Interviewer: The target is an HPt domain-containing protein from Alphaproteobacteria.

Target sequence: MANPNSAQSYEEMIAQAEAAVASLRGAYRQQLTEDVAALVDIWAKLEPEAPDATLDEVHSLAHNVKGQGGSFGYDLVTSIGASLCDYLRSGHRVSARELDIVHAHLKLLKLVSDNDVSGTGGEMGERIVEKLRALTS

Starting antibody Fv, numbered sequentially along each chain: VH: QVQLVQSGAEVKKPGASVKVSCKASGYTFFPLPINWVRQAPGQGLEWIGWITMLPGITKYNEKFKGRVTMTRDTSISTAYMELSRLRSDDTAVYYCATIRETGDDALAYWGQGTLVTVSS VL: DIQMTQSPSSLSASVGDRVTITCKASQNINNYLAWFQQKPGKAPKALIYSASSLQSGVPSRFSGSGSGTDFTLTISSLQPEDFATYYCQQYQYSEYTFGQGTKLEIK

This is the structural model for those sequences.
């Protein structure tokens, strides 16, 4: 099927496709870094007497993190984002527990982003996901 | 299992301040919020406030606002409660308490208590 | 502010008796109510959470019931070790409130 005279052209097309994917992955990483920085900034401004607006804004940004990570092979980021979205969607009364659990999610997102953890994060990533399930159930 | 260990008894003069510590251990994940509750001799339990251990957010009983400060040091899993401008009616046992790591927010685990005596 | 009112303030009962202590909230607290036992010189011990759920390690003779504003702690067959003061507490709102306590004396 492949023409020997076009083998170099075929390899060049594969290399261009791989370079395009690498470029899109780089853009995603920068966006993730910016989104996580925004989450940290929003959370730092939390007013404990009126937390709802801050929690809504965190929920919005977490939705973006959840929705984009899977397309670029960032399954652990997606799992942490999904856990946070589900927790915030439940309509909980705001409690000290809720504030600690949201904070823990944001620290994990920052850790994963700062260390460019892709995929599931292996055995450590699986432990993180299971511990988040226990904390949020 | 979660355990809370408090600092020792204190004797103070009116107008002074006291700082009580509460060290948490036995958590699987991280120390969850610490509540402070006091009990004057022969009296009931009175909630003072709580502090979240990760962000350090506080909520105080209005009765104590302006006199109480709660802090924590996450590196040693320890919470602190400081009460200023002490009066004789602040004489009490001060407890720290916390919730389960999962489930309900009831105060499941309690420290041993710290007696604070305020006398002239 | 939520007020929690316990009744009675004190009572005396014999071993084997059925004892009932009530707690009334000034506002709806759904099922966010806990019961504690405190013996002299000791920290409070959690008995009941979520109005009716038994804390692990607590004898089955203790039970809780109620929701909304009216709650009850029942000891079905009083034992000598049940001499103590009992407190209810609401945790529906961010500022927690205890009842004034019920002292149980055993004869």
């Amino acid at each position: 099927m492949a023409n020997p005279n076009s083998a170099q052209s075929y390899e060049e097309m594969i290399a261009q496709a791989e370079a395009a994917v690498a470029s899109l992955r780089g853009a995603y990483r920068q966006q993730l870094t910016e989104d996580v920085a925004a989450l940290v900034d929003i959370w730092a401004k939390l007013e404990p007497e009126a937390p709802d607006a801050t929690l809504d804004e965190v929920h919005s940004l977490a939705h973006n993190v959840k929705g984009q990570g899977g397309s670029f092979g960032y399954d652990l980021v997606t799992s942490i984002g999904a856990s946070l979205c589900d927790y915030l969607r439940s309509g909980h009364r705001v409690s000290a527990r809720e504030l600690d659990i949201v904070h823990a999610h944001l620290k994990l997102l920052k850790l994963v982003s700062d260390n460019d953890v892709s995929g599931t994060g292996g055995e450590m990533g699986e432990r993180i996901v299971e511990k988040l399930r226990a904390l949020t159930s | 299992q979660v355990q809370l260990v408090q600092s020792g008894a204190e004797v103070k003069k009116p107008g002074a301040s006291v700082k009580v510590s509460c060290k948490a251990s036995g958590y699987t994940f991280f120390p969850l919020p610490i509540n402070w509750v006091r009990q004057a001799p022969g009296q009931g339990l009175e909630w003072i406030g709580w502090i979240t251990m990760l962000p350090g957010i506080t909520k105080y009983n209005e009765k104590f606002k302006g006199r109480v400060t709660m802090t924590r040091d996450t590196s040693i899993s320890t919470a602190y409660m400081e009460l200023s401008r002490l009066r004789s009616d602040d004489t009490a046992v001060y407890y720290c308490a916390t919730i389960r790591e999962t489930g309900d927010d009831a105060l499941a685990y309690w420290g041993q208590g710290t007696l604070v005596t305020v006398s002239s | 502010d939520i007020q929690m009112t316990q009744s009675p303030s004190s009572l005396s009962a014999s071993v084997g008796d059925r004892v009932t202590i009530t707690c009334k909230a000034s506002q709806n607290i759904n099922n966010y109510l806990a019961w504690f036992q405190q013996k002299p010189g000791k920290a409070p011990k959690a008995l009941i959470y979520s109005a009716s759920s038994l804390q692990s390690g607590v004898p089955s003779r203790f039970s809780g019931s109620g929701s909304g504003t009216d709650f009850t702690l029942t000891i079905s067959s009083l034992q000598p070790e049940d001499f103590a003061t009992y407190y209810c507490q609401q945790y529906q709102y961010s500022e927690y409130t205890f009842g004034q306590g019920t002292k149980l004396e055993i004869k």

Designer: All structures and outcomes here come from prediction, and none from a binding measurement.

Interviewer: What happens with heavy-chain Leu32Val + Thr102Tyr + Gly103Glu?

Designer: Leu32 grazes the target's Arg97 and Asp100, Thr102 grazes its Arg97 and Ala134, and the Gly103 backbone hydrogen-bonds to Arg97. The mutant ranks far worse than the starting design. Its placement on the target is uncertain, so new contacts can't be read. Larger side chains in CDR-H3 may disturb the loop around Arg97, but no single edit can be blamed.

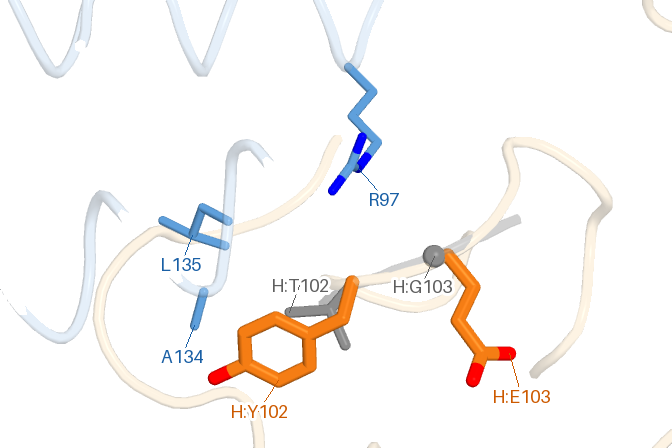
Heavy-chain Thr102Tyr + Gly103Glu near the target's Arg97, Ala134 and Leu135, with old side chains gray, new ones orange and target residues blue. Here and below, any dashes link polar atoms that lie close in one sampled model; a bond that most other predictions lack is treated as absent in the text.

Interviewer: And heavy-chain Pro31Lys + Pro55His + Gly103Glu?

Designer: Pro31 in CDR-H1 brushes the target's Asp100, Pro55 in CDR-H2 rests against its Asp100 and His103, and Gly103 has that backbone bond to Arg97. Predicted affinity decreases sharply. No reliable binding geometry emerges. Histidine may be too bulky at position 55, though all three heavy-chain loops change at once.

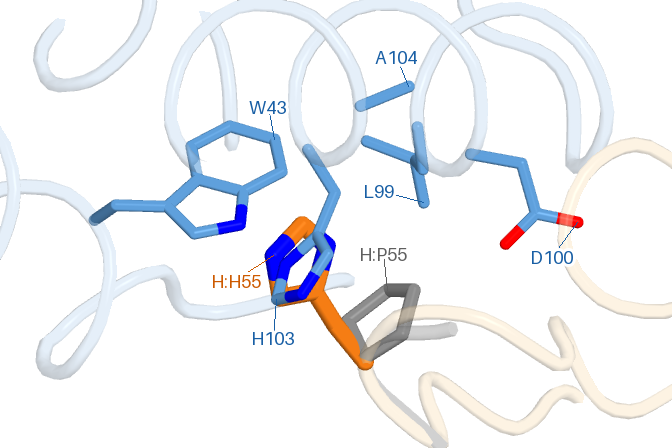
Heavy-chain Pro55His, laid onto the earlier design's pose, near the target's Trp43, Leu99, Asp100, His103 and Ala104.

Interviewer: What about heavy-chain Asp104Pro alone?

Designer: Asp104, in CDR-H3, makes a backbone hydrogen bond with the target's Arg97. This edit is computed to be strongly unfavorable, and the complex becomes uncertain. Proline restricts the backbone and has no amide hydrogen, so it probably distorts the stretch of loop that holds Arg97.

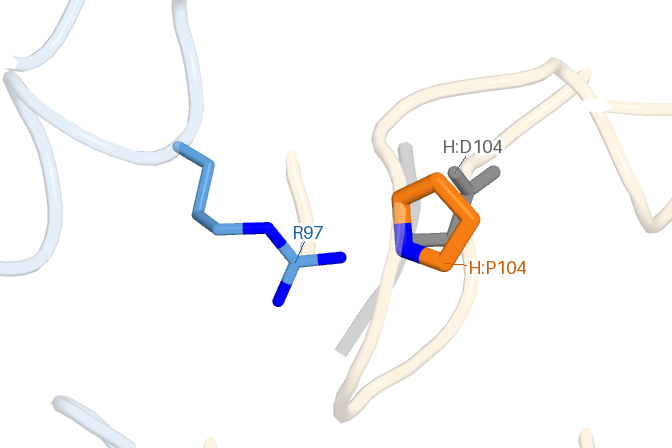
Heavy-chain Asp104Pro beside the target's Arg97.

Interviewer: How does light-chain Gln92Arg fare?

Designer: Gln92 sits in CDR-L3, with a backbone hydrogen bond to the target's Arg93. The modelled interaction gets weaker. There is no dependable structure to inspect, but repulsion between the new arginine and Arg93 is a plausible cause.

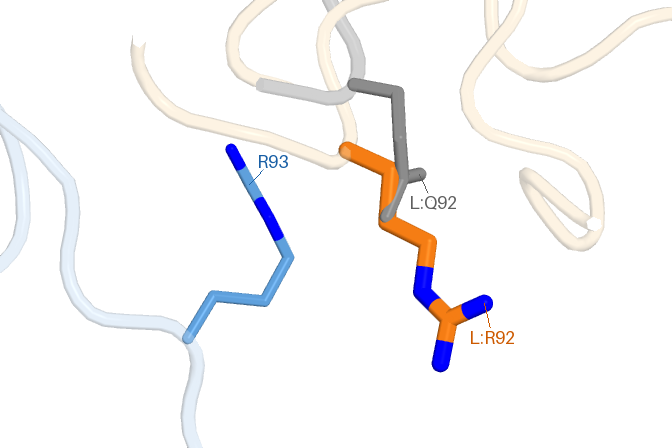
Light-chain Gln92Arg beside the target's Arg93.

Interviewer: Take heavy-chain Phe29Asn + Leu32Ile + Gly103Ser.

Designer: Phe29, in CDR-H1, lies against the target's Lys131, Ala134 and Leu135. Leu32 lightly contacts Arg97 and Asp100, and Gly103 bonds to Arg97 through its backbone. The combination is predicted to be deleterious, and the antibody's position is unresolved. Asparagine may give up the ring's nonpolar contact without adequate replacement, but the other edits could matter as much.

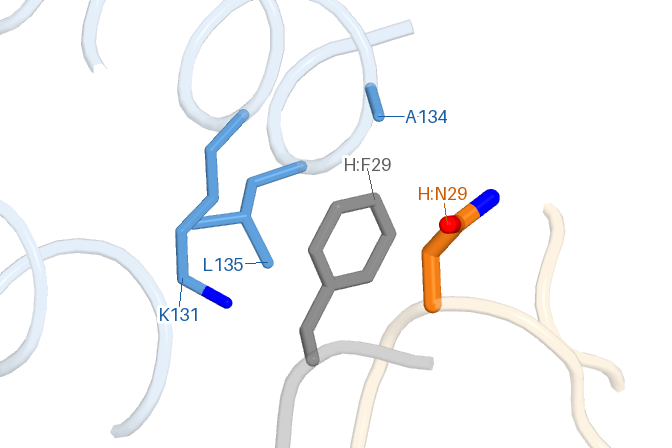
Heavy-chain Phe29Asn near the target's Lys131, Ala134 and Leu135.

Interviewer: And heavy-chain Phe29Tyr + Thr102Asp + Asp105Ser?

Designer: Phe29 covers that same patch, and Thr102 is at the fringe of the target's Arg97 and Ala134. Asp105, in CDR-H3, forms salt bridges with the target's Arg93 and Arg97. This mutant ranks much worse, with no trustworthy arrangement of the complex. Serine cannot make those salt bridges, which is my leading suspect, although that edit isn't isolated.

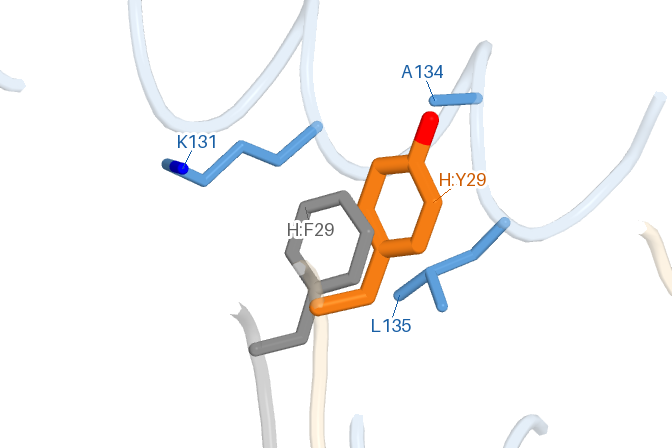
Heavy-chain Phe29Tyr, laid onto the earlier design's pose, near the target's Lys131, Ala134 and Leu135.

Interviewer: What does heavy-chain Pro55Ala do?

Designer: It replaces the proline resting on the target's Asp100 and His103. Predicted affinity increases greatly, and this mutant becomes the current lead. Ala55 keeps the His103 contact and adds a backbone hydrogen bond to Asp100. Heavy-chain Thr52 also gains a hydrogen bond to Asp100, and heavy-chain Phe30 reaches the target's Ile101. Some packing is lost: heavy-chain Phe29, Pro33 and Thr52 ease away from the target's Lys131, Asp100 and Leu99, respectively.

Alanine probably helps by supplying the amide hydrogen that proline lacks, letting CDR-H2 cradle the carboxylate. Histidine has that hydrogen too, so its bulk or its companion edits may explain the earlier result.

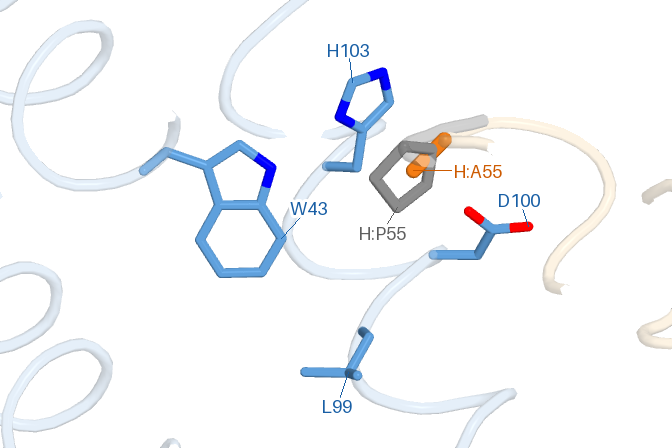
Heavy-chain Pro55Ala near the target's Trp43, Leu99, Asp100 and His103.

Interviewer: With Ala55 in place, what about light-chain Gln55Glu?

Designer: That CDR-L2 glutamine has no persistent contact with the target. The edit is predicted to be neutral, so the current lead stays. Glutamate makes no lasting contact either, and its charge is presumably too distant to matter.

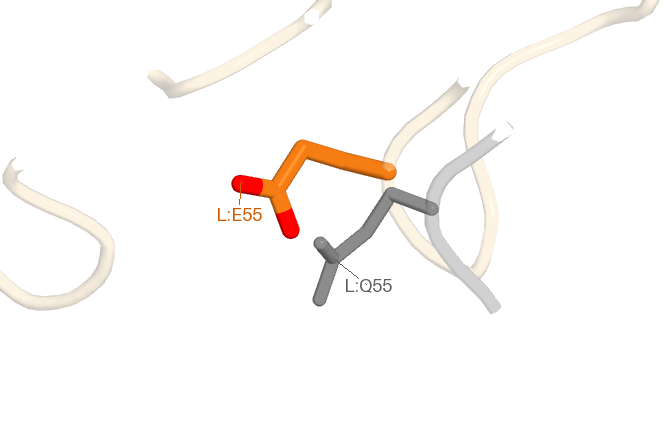
Light-chain Gln55Glu, with no target residue close enough to be drawn.

Interviewer: And heavy-chain Phe30Tyr?

Designer: Phe30, in CDR-H1, nestles against the target's Asp100, Ile101, Ala104 and Leu135. The mutant ranks about level with the current lead and isn't kept. Tyrosine retains only the Leu135 contact. Either ring seems acceptable, though the contacts don't explain why the reduced packing costs so little.

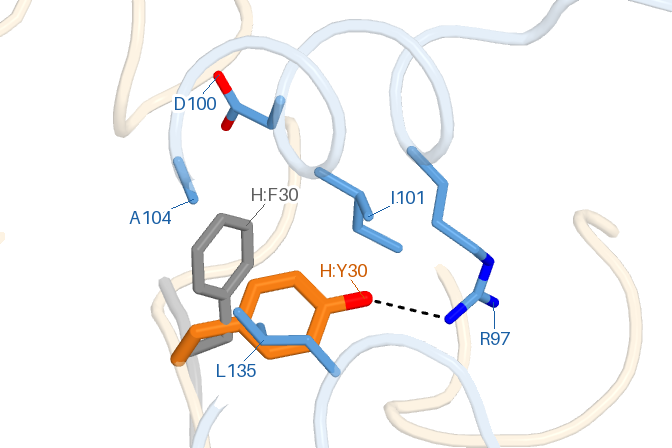
Heavy-chain Phe30Tyr near the target's Arg97, Asp100, Ile101, Ala104 and Leu135.

Interviewer: What comes of heavy-chain Phe29Lys + Thr52Lys + Asp105Leu?

Designer: In the current lead, Phe29 has a backbone hydrogen bond to the target's Lys131 and touches Ala134. Thr52 lies against the target's Ala96 and hydrogen-bonds to Asp100. Asp105 pairs with Arg93 and Arg97 and hydrogen-bonds to Ser95. The modelled interaction gets far weaker, and the docking is too uncertain to describe. Each edit is suspect: Lys29 brings a like charge toward Lys131, Lys52 may crowd the loop around Asp100, and Leu105 cannot form salt bridges.

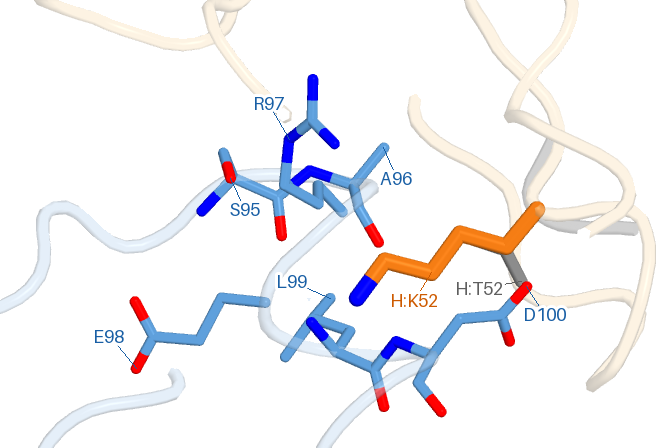
Heavy-chain Thr52Lys, laid onto the earlier design's pose, near the target's Ser95, Ala96, Arg97, Glu98, Leu99 and Asp100.

Interviewer: How about heavy-chain Arg100Asp + Thr102Tyr + Gly103Trp?

Designer: All are in CDR-H3. The Arg100 backbone hydrogen-bonds to the target's Arg97, which Thr102 and Gly103 only skim in the current lead. Together the edits are computed to be highly unfavorable. None of the new residues keeps a stable target contact. Heavy-chain Asp104 also loses its backbone bond to Arg97, and heavy-chain Asp105 its salt bridge to that residue. The large rings and charge reversal probably reshape the loop, pulling even unedited residues away.

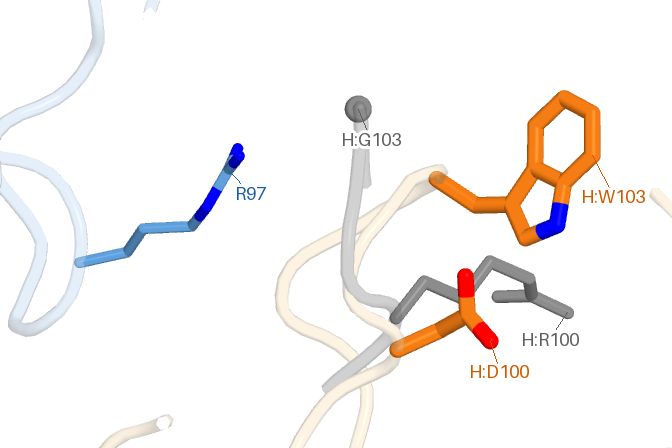
Heavy-chain Arg100Asp + Gly103Trp beside the target's Arg97.

Interviewer: And heavy-chain Ile57Leu + Lys59Val + Glu101Tyr?

Designer: In CDR-H2, Ile57 sits against the target's Leu46, Pro48 and Leu99, and Lys59 forms a salt bridge with its Glu49. In CDR-H3, Glu101 has a backbone bond to Arg97. Predicted affinity is essentially unchanged, so the current lead stands. Leu57 covers the same nonpolar patch, Val59 trades the salt bridge for packing against Pro48 and Glu49, and Tyr101 keeps the backbone bond. The salt bridge looks dispensable, though gains and losses could be cancelling.

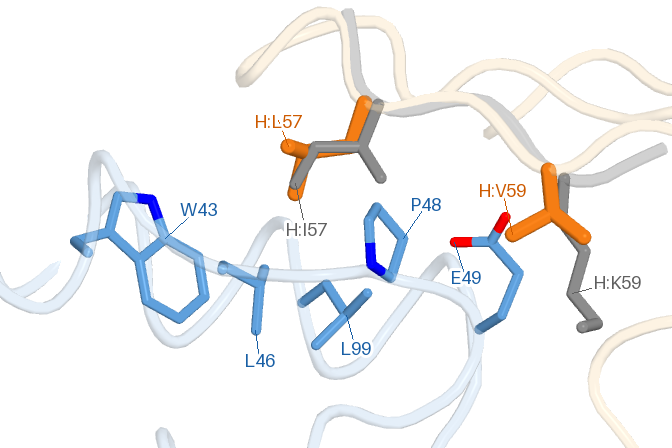
Heavy-chain Ile57Leu + Lys59Val near the target's Trp43, Leu46, Pro48, Glu49 and Leu99.

Interviewer: What does heavy-chain Gly103Glu do by itself?

Designer: Gly103 has only a glancing contact with the target's Arg97 here. The edit is predicted to be neutral and isn't carried forward. The glutamate finds no lasting partner despite that arginine. This suggests the accompanying edits drove the earlier losses involving Glu103, but those mutants came from the starting design, where Gly103 had a backbone bond to lose.

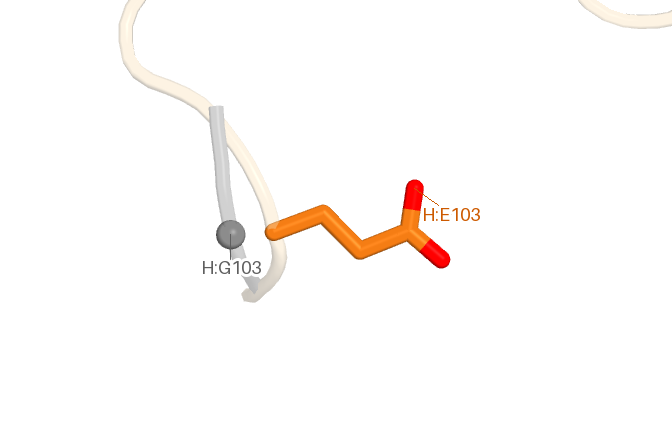
Heavy-chain Gly103Glu, with no target residue close enough to be drawn.

Interviewer: What about heavy-chain Phe29Glu + Asp104Asn + light-chain Glu95Pro?

Designer: Phe29 has its backbone bond to the target's Lys131 and touches Ala134, and Asp104 has its backbone bond to Arg97. Light-chain Glu95, in CDR-L3, has no consistent target contact. The mutant ranks better and becomes the current lead.

Glu29 keeps the backbone bond and adds a salt bridge to Lys131, while neither Asn104 nor Pro95 steadily touches the target. Heavy-chain Pro33 gains packing against Arg97, and light-chain Gln92 gains a hydrogen bond to Arg93. On the other hand, heavy-chain Arg100 and Asp105 lose their bonds to Arg97, and Asp105 moves near the target's like-charged Glu98. The Lys131 pairing is a likely contributor, as the asparagine, tyrosine and lysine tried at position 29 cannot make that salt bridge, but the credit belongs to the set.

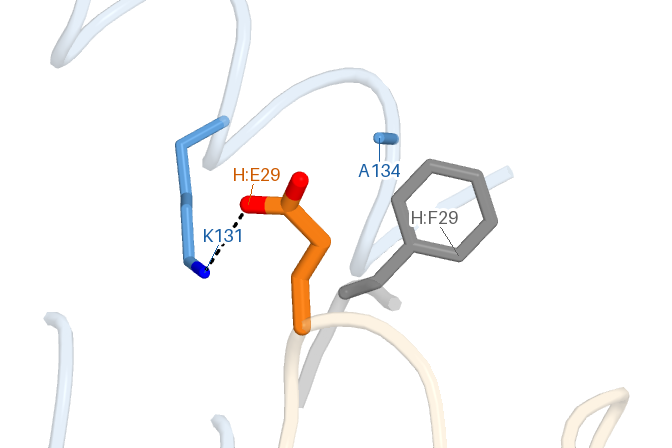
Heavy-chain Phe29Glu near the target's Lys131 and Ala134.

Interviewer: Which design is best overall?

Designer: That one, carrying heavy-chain Phe29Glu + Pro55Ala + Asp104Asn + light-chain Glu95Pro. It ranks far better than the start, and its interface is predicted with confidence.

Its sequence is: VH: QVQLVQSGAEVKKPGASVKVSCKASGYTEFPLPINWVRQAPGQGLEWIGWITMLAGITKYNEKFKGRVTMTRDTSISTAYMELSRLRSDDTAVYYCATIRETGNDALAYWGQGTLVTVSS VL: DIQMTQSPSSLSASVGDRVTITCKASQNINNYLAWFQQKPGKAPKALIYSASSLQSGVPSRFSGSGSGTDFTLTISSLQPEDFATYYCQQYQYSPYTFGQGTKLEIK

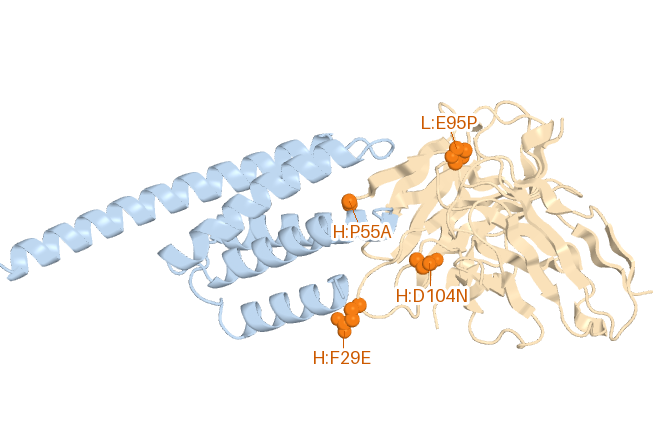
The whole final complex, with the target pale blue, the antibody pale orange and side chains that differ from the start as orange spheres.

Interviewer: So what does this target want from a binder?

Designer: The predictions most clearly favor a CDR-H2 that surrounds the target's Asp100 with hydrogen bonds, from heavy-chain Thr52 and the backbone of positions 53 to 55, with a small residue such as alanine at 55. Nonpolar contacts flank this: heavy-chain Pro33 and Trp50 on the target's Ala96, an aromatic ring at heavy-chain 30 on Leu135, and isoleucine or leucine at heavy-chain 57 on Leu46, Pro48 and Leu99.

Less firmly, since the evidence comes from combined edits, they favor acids facing the target's basic residues: heavy-chain Glu29 at Lys131 and heavy-chain Asp105 at Arg93. Light-chain Tyr32, Tyr91 and Gln92 also hold Arg93. The individual CDR-H3 bonds to Arg97 look more negotiable.

They disfavor proline at heavy-chain 55 or 104 and arginine at light-chain 92. Combinations that remove heavy-chain Asp105, or put tyrosine at heavy-chain 102, also rank much worse and are best avoided.